# A helical minibinder against an Actinomycetes plasmid stabilization protein

The surface that the binder covered on its target, a plasmid stabilization protein from Actinomycetes, ran from a short strand across the neighbouring helices. It combined a small hydrophobic patch with amide side chains and many carboxylates. The 67-residue minibinder laid two helices against it. All structures and outcomes described here were computed, and none was checked at the bench.

Target sequence: MTGRINYTPEAQQQLNELDDWITKAASAEIAQRFVSSILDHIDGILVFPLAGRARDDVRADMRTITFKKRTLIAYEVDESSGELVVNVLGVFHGGQDWETALSEDRDEPEVGR

Starting binder sequence: MTYPEKMLKAFREYKRSAAEIKAEYERLKAAGGGEEELRRIYREYKQRMNANFLAQILRLKAIEREQ

Here is the predicted structure of the unmutated complex.
Amino acid sequence: MTGRINYTPEAQQQLNELDDWITKAASAEIAQRFVSSILDHIDGILVFPLAGRARDDVRADMRTITFKKRTLIAYEVDESSGELVVNVLGVFHGGQDWETALSEDRDEPEVGR
Amino acid sequence: MTYPEKMLKAFREYKRSAAEIKAEYERLKAAGGGEEELRRIYREYKQRMNANFLAQILRLKAIEREQ
């Protein structure tokens, strides 16, 4: 890998909240395995950083990828330093509600956000 | 330790460190200061949180390789 991945505090908090929720609903072991799988998927962004779906309609320079249909990972690519840097902006779980909110109409007012 | 126990311990240590970084950030923010100082404090907080999170990722990967 010739680049690196950063996680914003917001993305970190979302992953921690997901871990806590699954721990309470099932177990710490299940939560840790699921969160680890998300992190592995995020590492894969470095292979084809621009393959994610562009979502400039939500946030300038934002891209998204989906993991196991219910997890959406929002990120941006920054090459301004001369190094490939992927900044993970958020990790949303819970299926279509999170994806629908991030994909809201290009000219719509903010609703429920 | 077993794989689940190693993973649980690593996550608890990560959470403790993250809480310490967050508490210091909140303390510095509450102490007040100009907008420029608050931006510096927030930038440092992001850097420390990111470094702590990346260290946790490496720790988890090392545990997986042992299994």
């Amino acid at each position: 890998m010739t680049g690196r991945i950063n996680y914003t505090p917001e993305a970190q908090q979302q992953l921690n909240e997901l871990d806590d929720w699954i721990t309470k609903a099932a177990s710490a072991e299940i939560a840790q395995r699921f969160v680890s799988s998300i992190l592995d998927h995020i590492d894969g962004i470095l292979v084809f950083p621009l393959a994610g779906r562009a979502r400039d309609d939500v946030r300038a320079d934002m891209r998204t990828i989906t993991f196991k249909k219910r997890t959406l990972i929002a990120y941006e690519v920054d090459e301004s330093s001369g190094e490939l840097v992927v900044n993970v902006l958020g990790v949303f779980h819970g299926g279509q509600d999170w994806e629908t909110a991030l994909s809201e109409d290009r000219d719509e007012p903010e609703v429920g956000r | 330790m077993t794989y689940p126990e190693k993973m649980l311990k690593a996550f608890r240590e990560y959470k403790r460190s993250a809480a310490e970084i967050k508490a210091e950030y909140e303390r510095l923010k509450a102490a007040g200061g100009g907008e420029e100082e608050l931006r510096r404090i927030y930038r440092e907080y992001k850097q420390r949180m990111n470094a702590n999170f990346l260290a946790q990722i490496l720790r988890l990967k090392a545990i997986e390789r042992e299994q």

Each round made one or more replacements in the parent sequence, meaning the best binder up to that point, and was judged against it.

1. With Y14N introduced, the predicted affinity of the binder for the target fell sharply. Y14, on the binder's first helix, had hydrogen-bonded to target N16, and the variant could not be placed reliably. Asparagine can also form hydrogen bonds, so the tyrosine's reach and bulk were probably what it lacked. The parent sequence was kept.

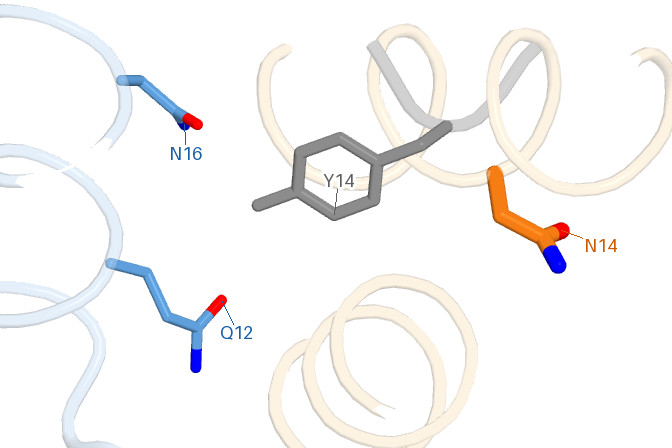
Y14N overlaid on the parent's pose near target Q12 and N16, with the old side chain gray, the new one orange and target residues blue. Dashes in these pictures mark polar contacts in a single prediction; a bond that most other predictions lack is treated as absent in the text.

2. K15A with L54M appeared detrimental to modelled binding, and the pair was dropped. Binder K15 had formed a salt bridge with target D20, while L54, on the second helix, had rested against target Y7. No dependable pose emerged. Either the lost charge or the more flexible methionine could have been responsible.

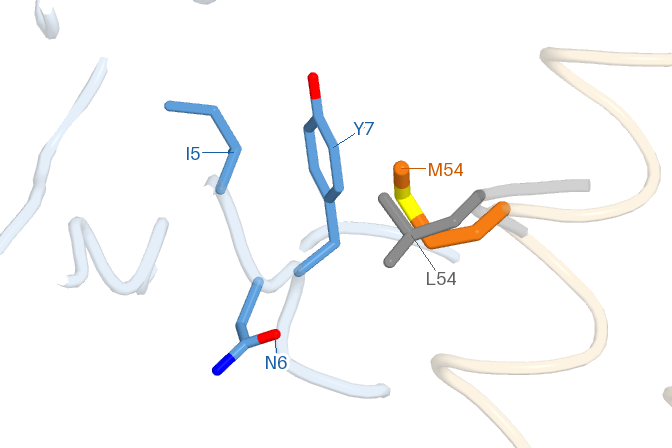
L54M beside target I5, N6 and Y7.

3. Grafting M7A onto the parent sequence left its predicted grip on the target essentially unchanged. The first-helix methionine had lain against target Q32, which alanine only grazed, suggesting that this packing contributed little. The parent retained M7.

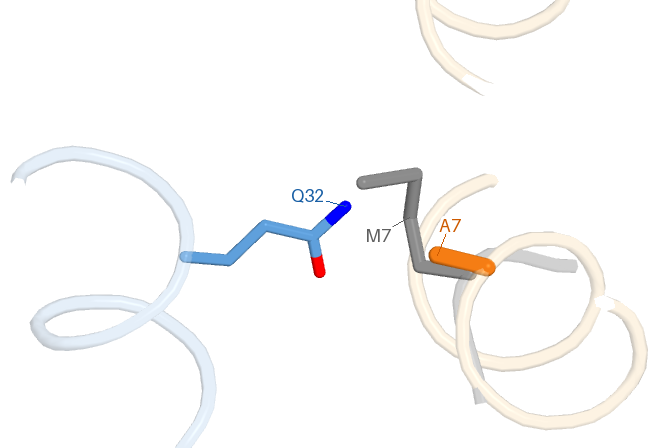
M7A near target Q32, with the old binder overlaid on the new pose.

4. With M7T and M49K, the computed association seemed to deteriorate badly, and neither was kept. Binder M7 had touched target Q32, and M49, on the second helix, target Q12; the variant had no trustworthy placement. The tolerance of alanine at position 7 cast suspicion on the new charge at 49, although threonine, a poor helix former, could also have hurt.

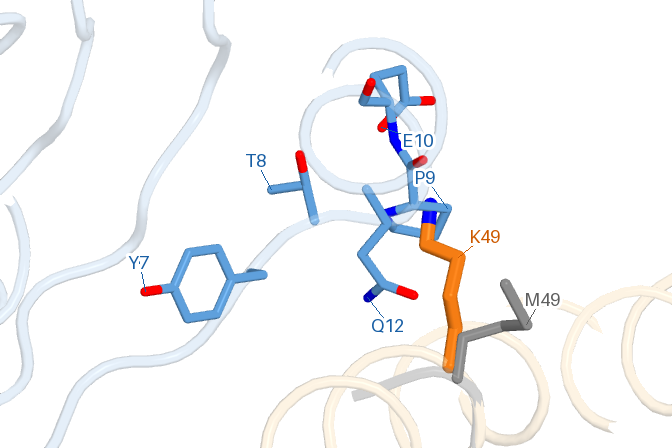
M49K overlaid on the parent's pose near target Y7, P9, E10 and Q12.

5. The F53S variant was predicted to bind far less strongly than the parent sequence and was discarded. From the second helix, F53 had nestled among target Y7, Q12, L15 and L39, covering the hydrophobic patch. Serine is too small and polar to do the same, which probably explains why no convincing complex formed.

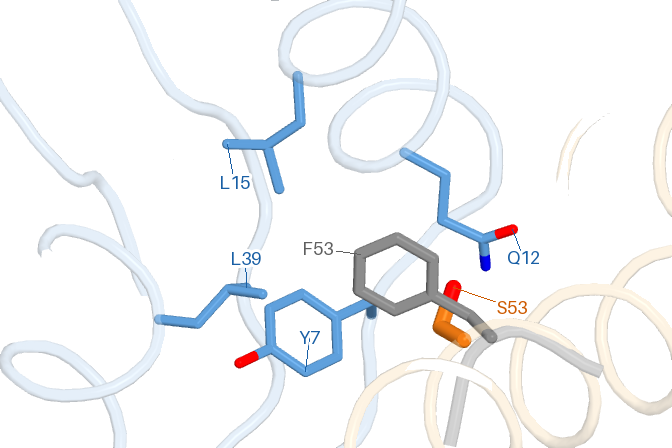
F53S overlaid on the parent's pose among target Y7, Q12, L15 and L39.

6. With M7L, F11E and N50F introduced, modelled affinity dropped steeply, so the parent stood. Binder M7 and F11 had leaned on target Q32 and D19, respectively, while N50 had hydrogen-bonded to target N6 and the backbone of target Y7. The new pose was uncertain. Phenylalanine cannot supply those bonds, and glutamate might have been repelled by target D19, but the effects could not be separated.

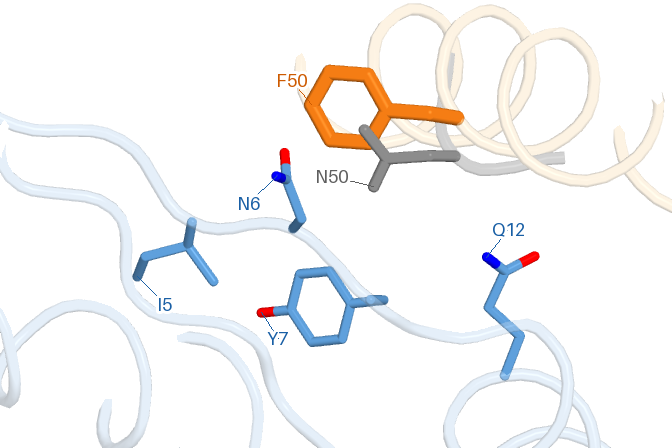
N50F overlaid on the parent's pose beside target I5, N6, Y7 and Q12.

7. Y14L with N50I appeared highly detrimental to predicted binding and was not carried forward. These replacements removed the groups through which binder Y14 had bonded to target N16, and binder N50 to the target strand. No reliable pose remained, consistent with aliphatic side chains being poor partners for these polar sites.

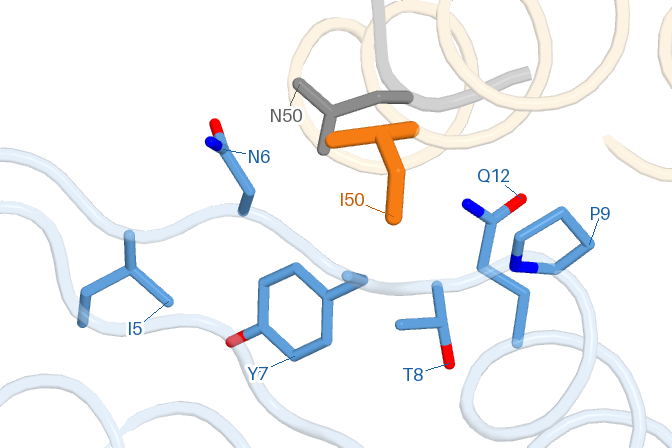
N50I overlaid on the parent's pose near target N6, Y7, P9 and Q12.

8. Grafting P4N, L58A and K61R onto the parent sequence greatly improved its computed grip, and this variant became the parent. On the second helix, K61 had paired with target D43, whereas R61 bridged both D40 and D43. The broad guanidinium group suits carboxylates a helical turn apart, making it the likeliest explanation. Binder positions 4 and 58 made no persistent contact before or after, though they might have acted indirectly.

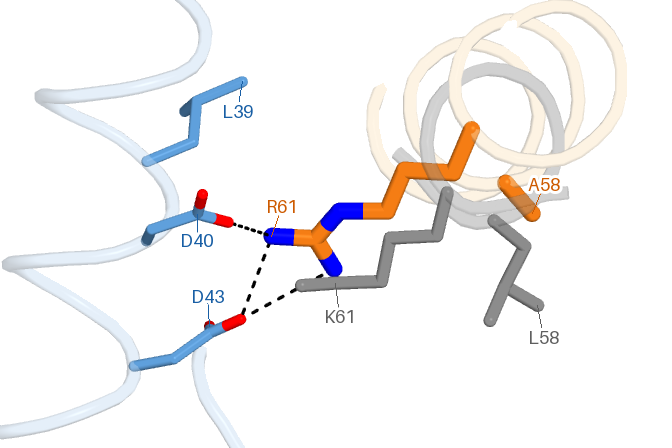
K61R and L58A with target L39, D40 and D43.

9. With F11K, the modelled association seemed to improve, and the replacement was carried forward. In the current parent, F11 on the first helix had lain against target Q32. Lysine hydrogen-bonded to that glutamine and formed a salt bridge with target D19. A flexible cation apparently matched this polar, acidic area better than an aromatic ring.

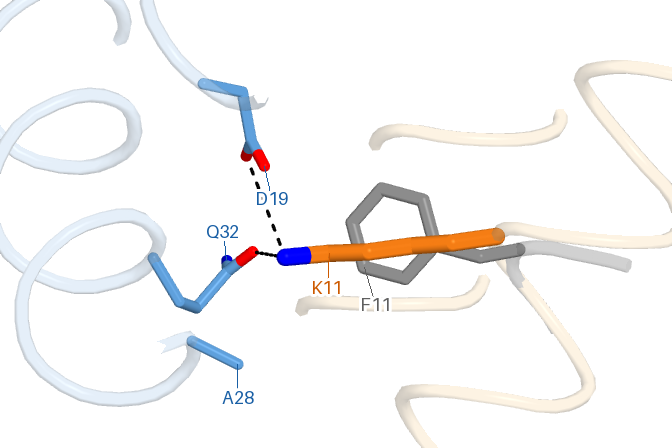
F11K with target D19, A28 and Q32.

10. The variant carrying M7L, M49V and N50F was predicted to bind less strongly than the parent sequence and was set aside. L7 reached target A28 as well as Q32, but V49 scarcely met target Q12, where M49 had provided packing and a backbone hydrogen bond. F50 gave up the strand hydrogen bonds and lay against target T8 and P9. The pose shifted: binder Y3, N4 and L8 picked up target E29 or A28, while binder K11 lost its bond to target Q32, and binder Y45 and K46 left target P9. The new first-helix contacts apparently did not make up for the losses.

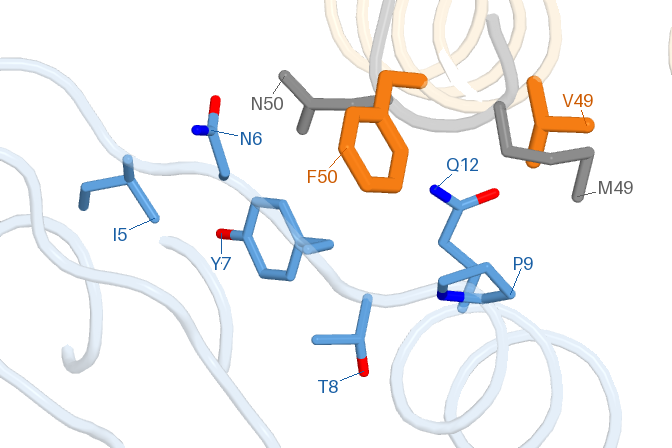
N50F and M49V near target N6, Y7, T8, P9 and Q12.

11. With M49A, N50F and I57V introduced, computed affinity fell a long way, and the parent was retained. Binder M49 had engaged target Q12, N50 the target strand, and I57 target Y7 and L39. The variant found no credible pose, plausibly because the second helix lost hydrogen bonds and hydrophobic bulk together.

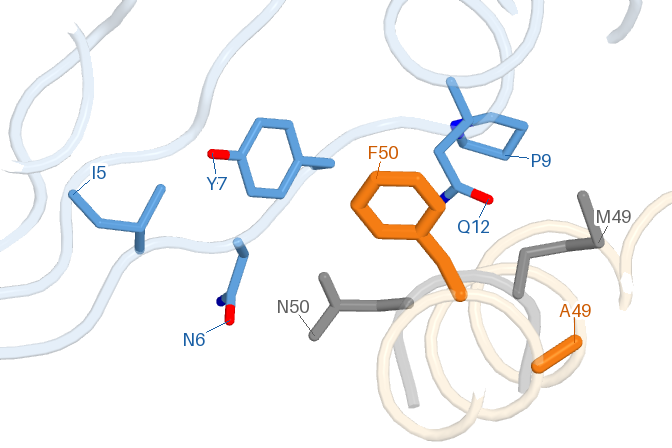
N50F and M49A overlaid on the parent's pose near target N6, Y7, P9 and Q12.

12. N4P with M7L appeared beneficial to predicted binding, and both entered the parent sequence. The restored proline met target E29, where asparagine had made no lasting contact, and L7 added target A28 to the existing Q32 contact. Binder Y3, L8 and K11 also gained packing against target E29, A28 and D19, respectively. The first helix seemed to sit more snugly, though neither replacement could be credited alone.

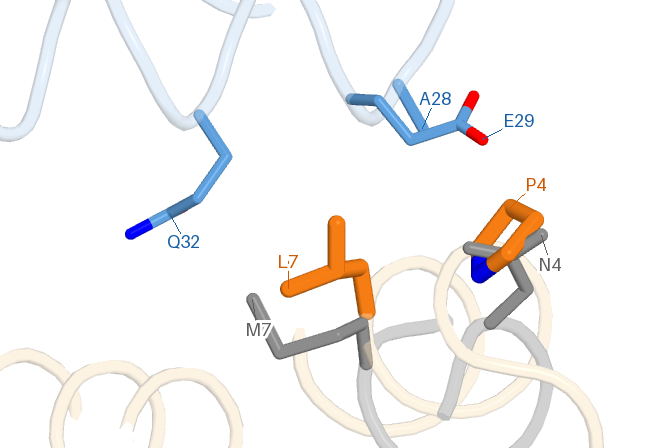
M7L and N4P beside target A28, E29 and Q32.

13. Grafting F53W and I63L onto the parent sequence made little difference to its modelled grip, and neither was adopted. W53 kept the phenylalanine's contacts with target Y7, Q12 and L15 and extended to N16, while binder M49 gained contacts with target P9 and Q12. Binder position 63 had no steady partner either way. The patch evidently accommodated a larger ring, but the extra contacts brought no clear benefit.

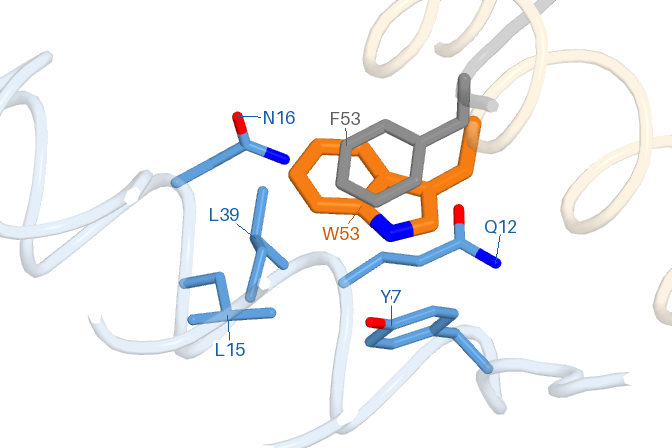
F53W among target Y7, Q12, L15, N16 and L39.

14. With P4T, K11T and F53N, the predicted association deteriorated severely, leaving the parent in place. Binder P4 had touched target E29, K11 had paired with target D19, and F53 had covered the hydrophobic patch. The variant could not be positioned with confidence. Given the result with serine, losing the ring may have been enough, with the missing charge perhaps adding to it.

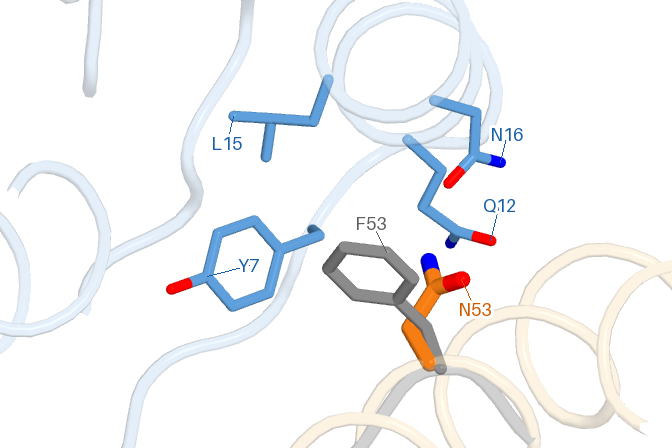
F53N overlaid on the parent's pose near target Y7, Q12, L15 and N16.

15. The M49L variant was expected to bind about as strongly as the parent sequence, which was kept. In this parent, M49 only brushed target Q12. Leucine settled against target P9, while binder Y45 lost its contact with that proline, in what looked like an even exchange of nonpolar packing.

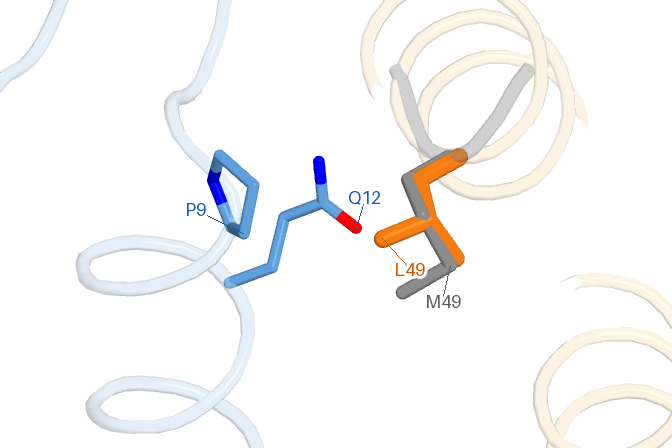
M49L beside target P9 and Q12.

16. With M49L, N50M and R61Y introduced, modelled affinity plunged, and the set was rejected. No secure pose was obtained. Because M49L alone had been neutral, the likely causes were the loss of binder N50's hydrogen bonds to the target strand, of R61's salt bridges to target D40 and D43, or of both. Methionine has no amide, and tyrosine no positive charge.

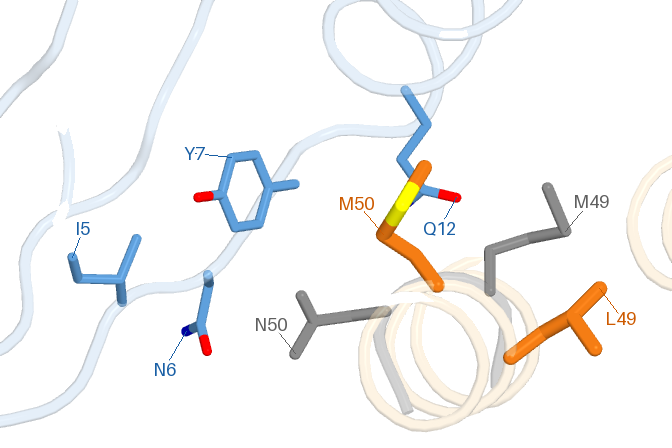
N50M and M49L overlaid on the parent's pose near target I5, N6, Y7 and Q12.

17. L7S with E64L appeared detrimental to computed binding, so the parent was unchanged. S7 hydrogen-bonded to target Q32 in place of leucine's packing against A28 and Q32. Late in the second helix, E64 had hydrogen-bonded to target Q32 and S36, whereas L64 simply rested on target R33. Binder P4, L8 and K11 also lost packing, so a looser first helix may have compounded the loss of the glutamate's bonds.

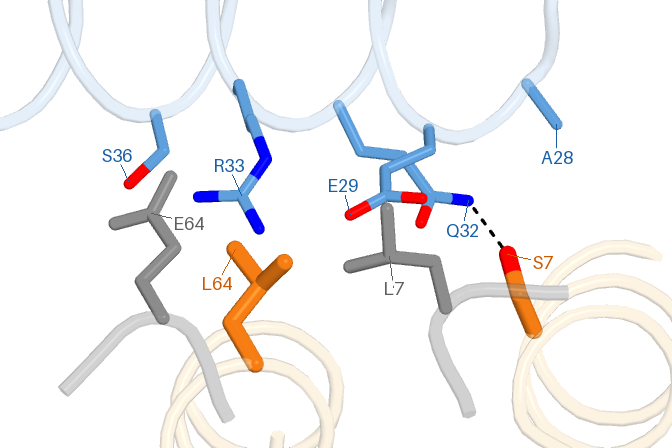
E64L and L7S with target A28, E29, Q32, R33 and S36.

18. Grafting M49Y and N50I onto the parent sequence greatly loosened its predicted grip, and they were not kept. Y49 lay against target P9 and Q12, making more contact than methionine had, but I50 only skimmed the strand to which asparagine had bonded. Binder Y14, Y45 and L60 lost packing against target N16, P9 and Q32, respectively. The missing amide was again the main suspect, although the bulky tyrosine could have contributed.

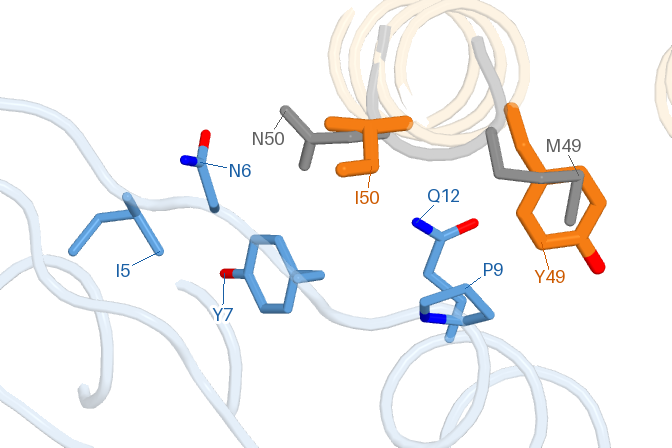
N50I and M49Y near target N6, Y7, P9 and Q12.

The best design overall came from round 12. It differed from the starting sequence by M7L, F11K, L58A and K61R, ranked far above it, and had a confidently predicted interface.

Final binder sequence: MTYPEKLLKAKREYKRSAAEIKAEYERLKAAGGGEEELRRIYREYKQRMNANFLAQIARLRAIEREQ

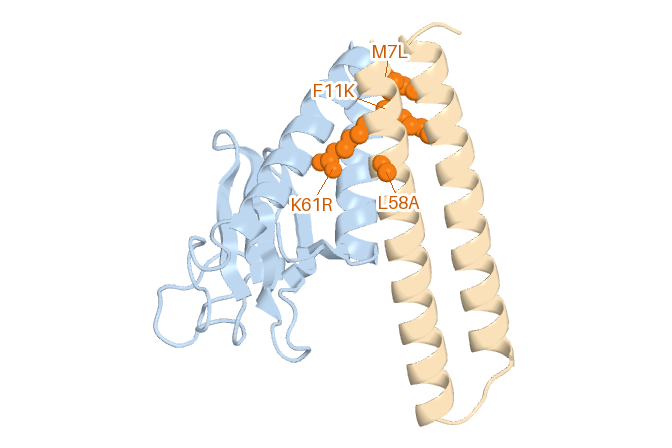
The whole final complex, with the target pale blue, the binder pale orange and the side chains that differ from the start as orange spheres.

Taken together, the predictions favored an aromatic residue at binder position 53, either phenylalanine or tryptophan, over target Y7, Q12 and L15, with aliphatic L54 and I57 alongside. Around this centre they favored polar groups of suitable reach: tyrosine at 14 for target N16, and asparagine at 50 for target N6 and the Y7 backbone. Every variant lacking N50 fared worse, although that residue was never replaced alone.

The target's carboxylates were best met by binder cations, with K11 facing D19, K15 facing D20, and R61 spanning D40 and D43. The preferred design also set binder P4 and L7 against target A28, E29 and Q32, and binder E64 against target Q32 and S36. Among these, only the benefit of K11 was isolated. Binder position 49 accepted methionine or leucine about equally. The predictions argued against small polar residues at 53, shorter side chains at 14, hydrophobic replacements at 50, and removing positive charge opposite the target's acidic residues.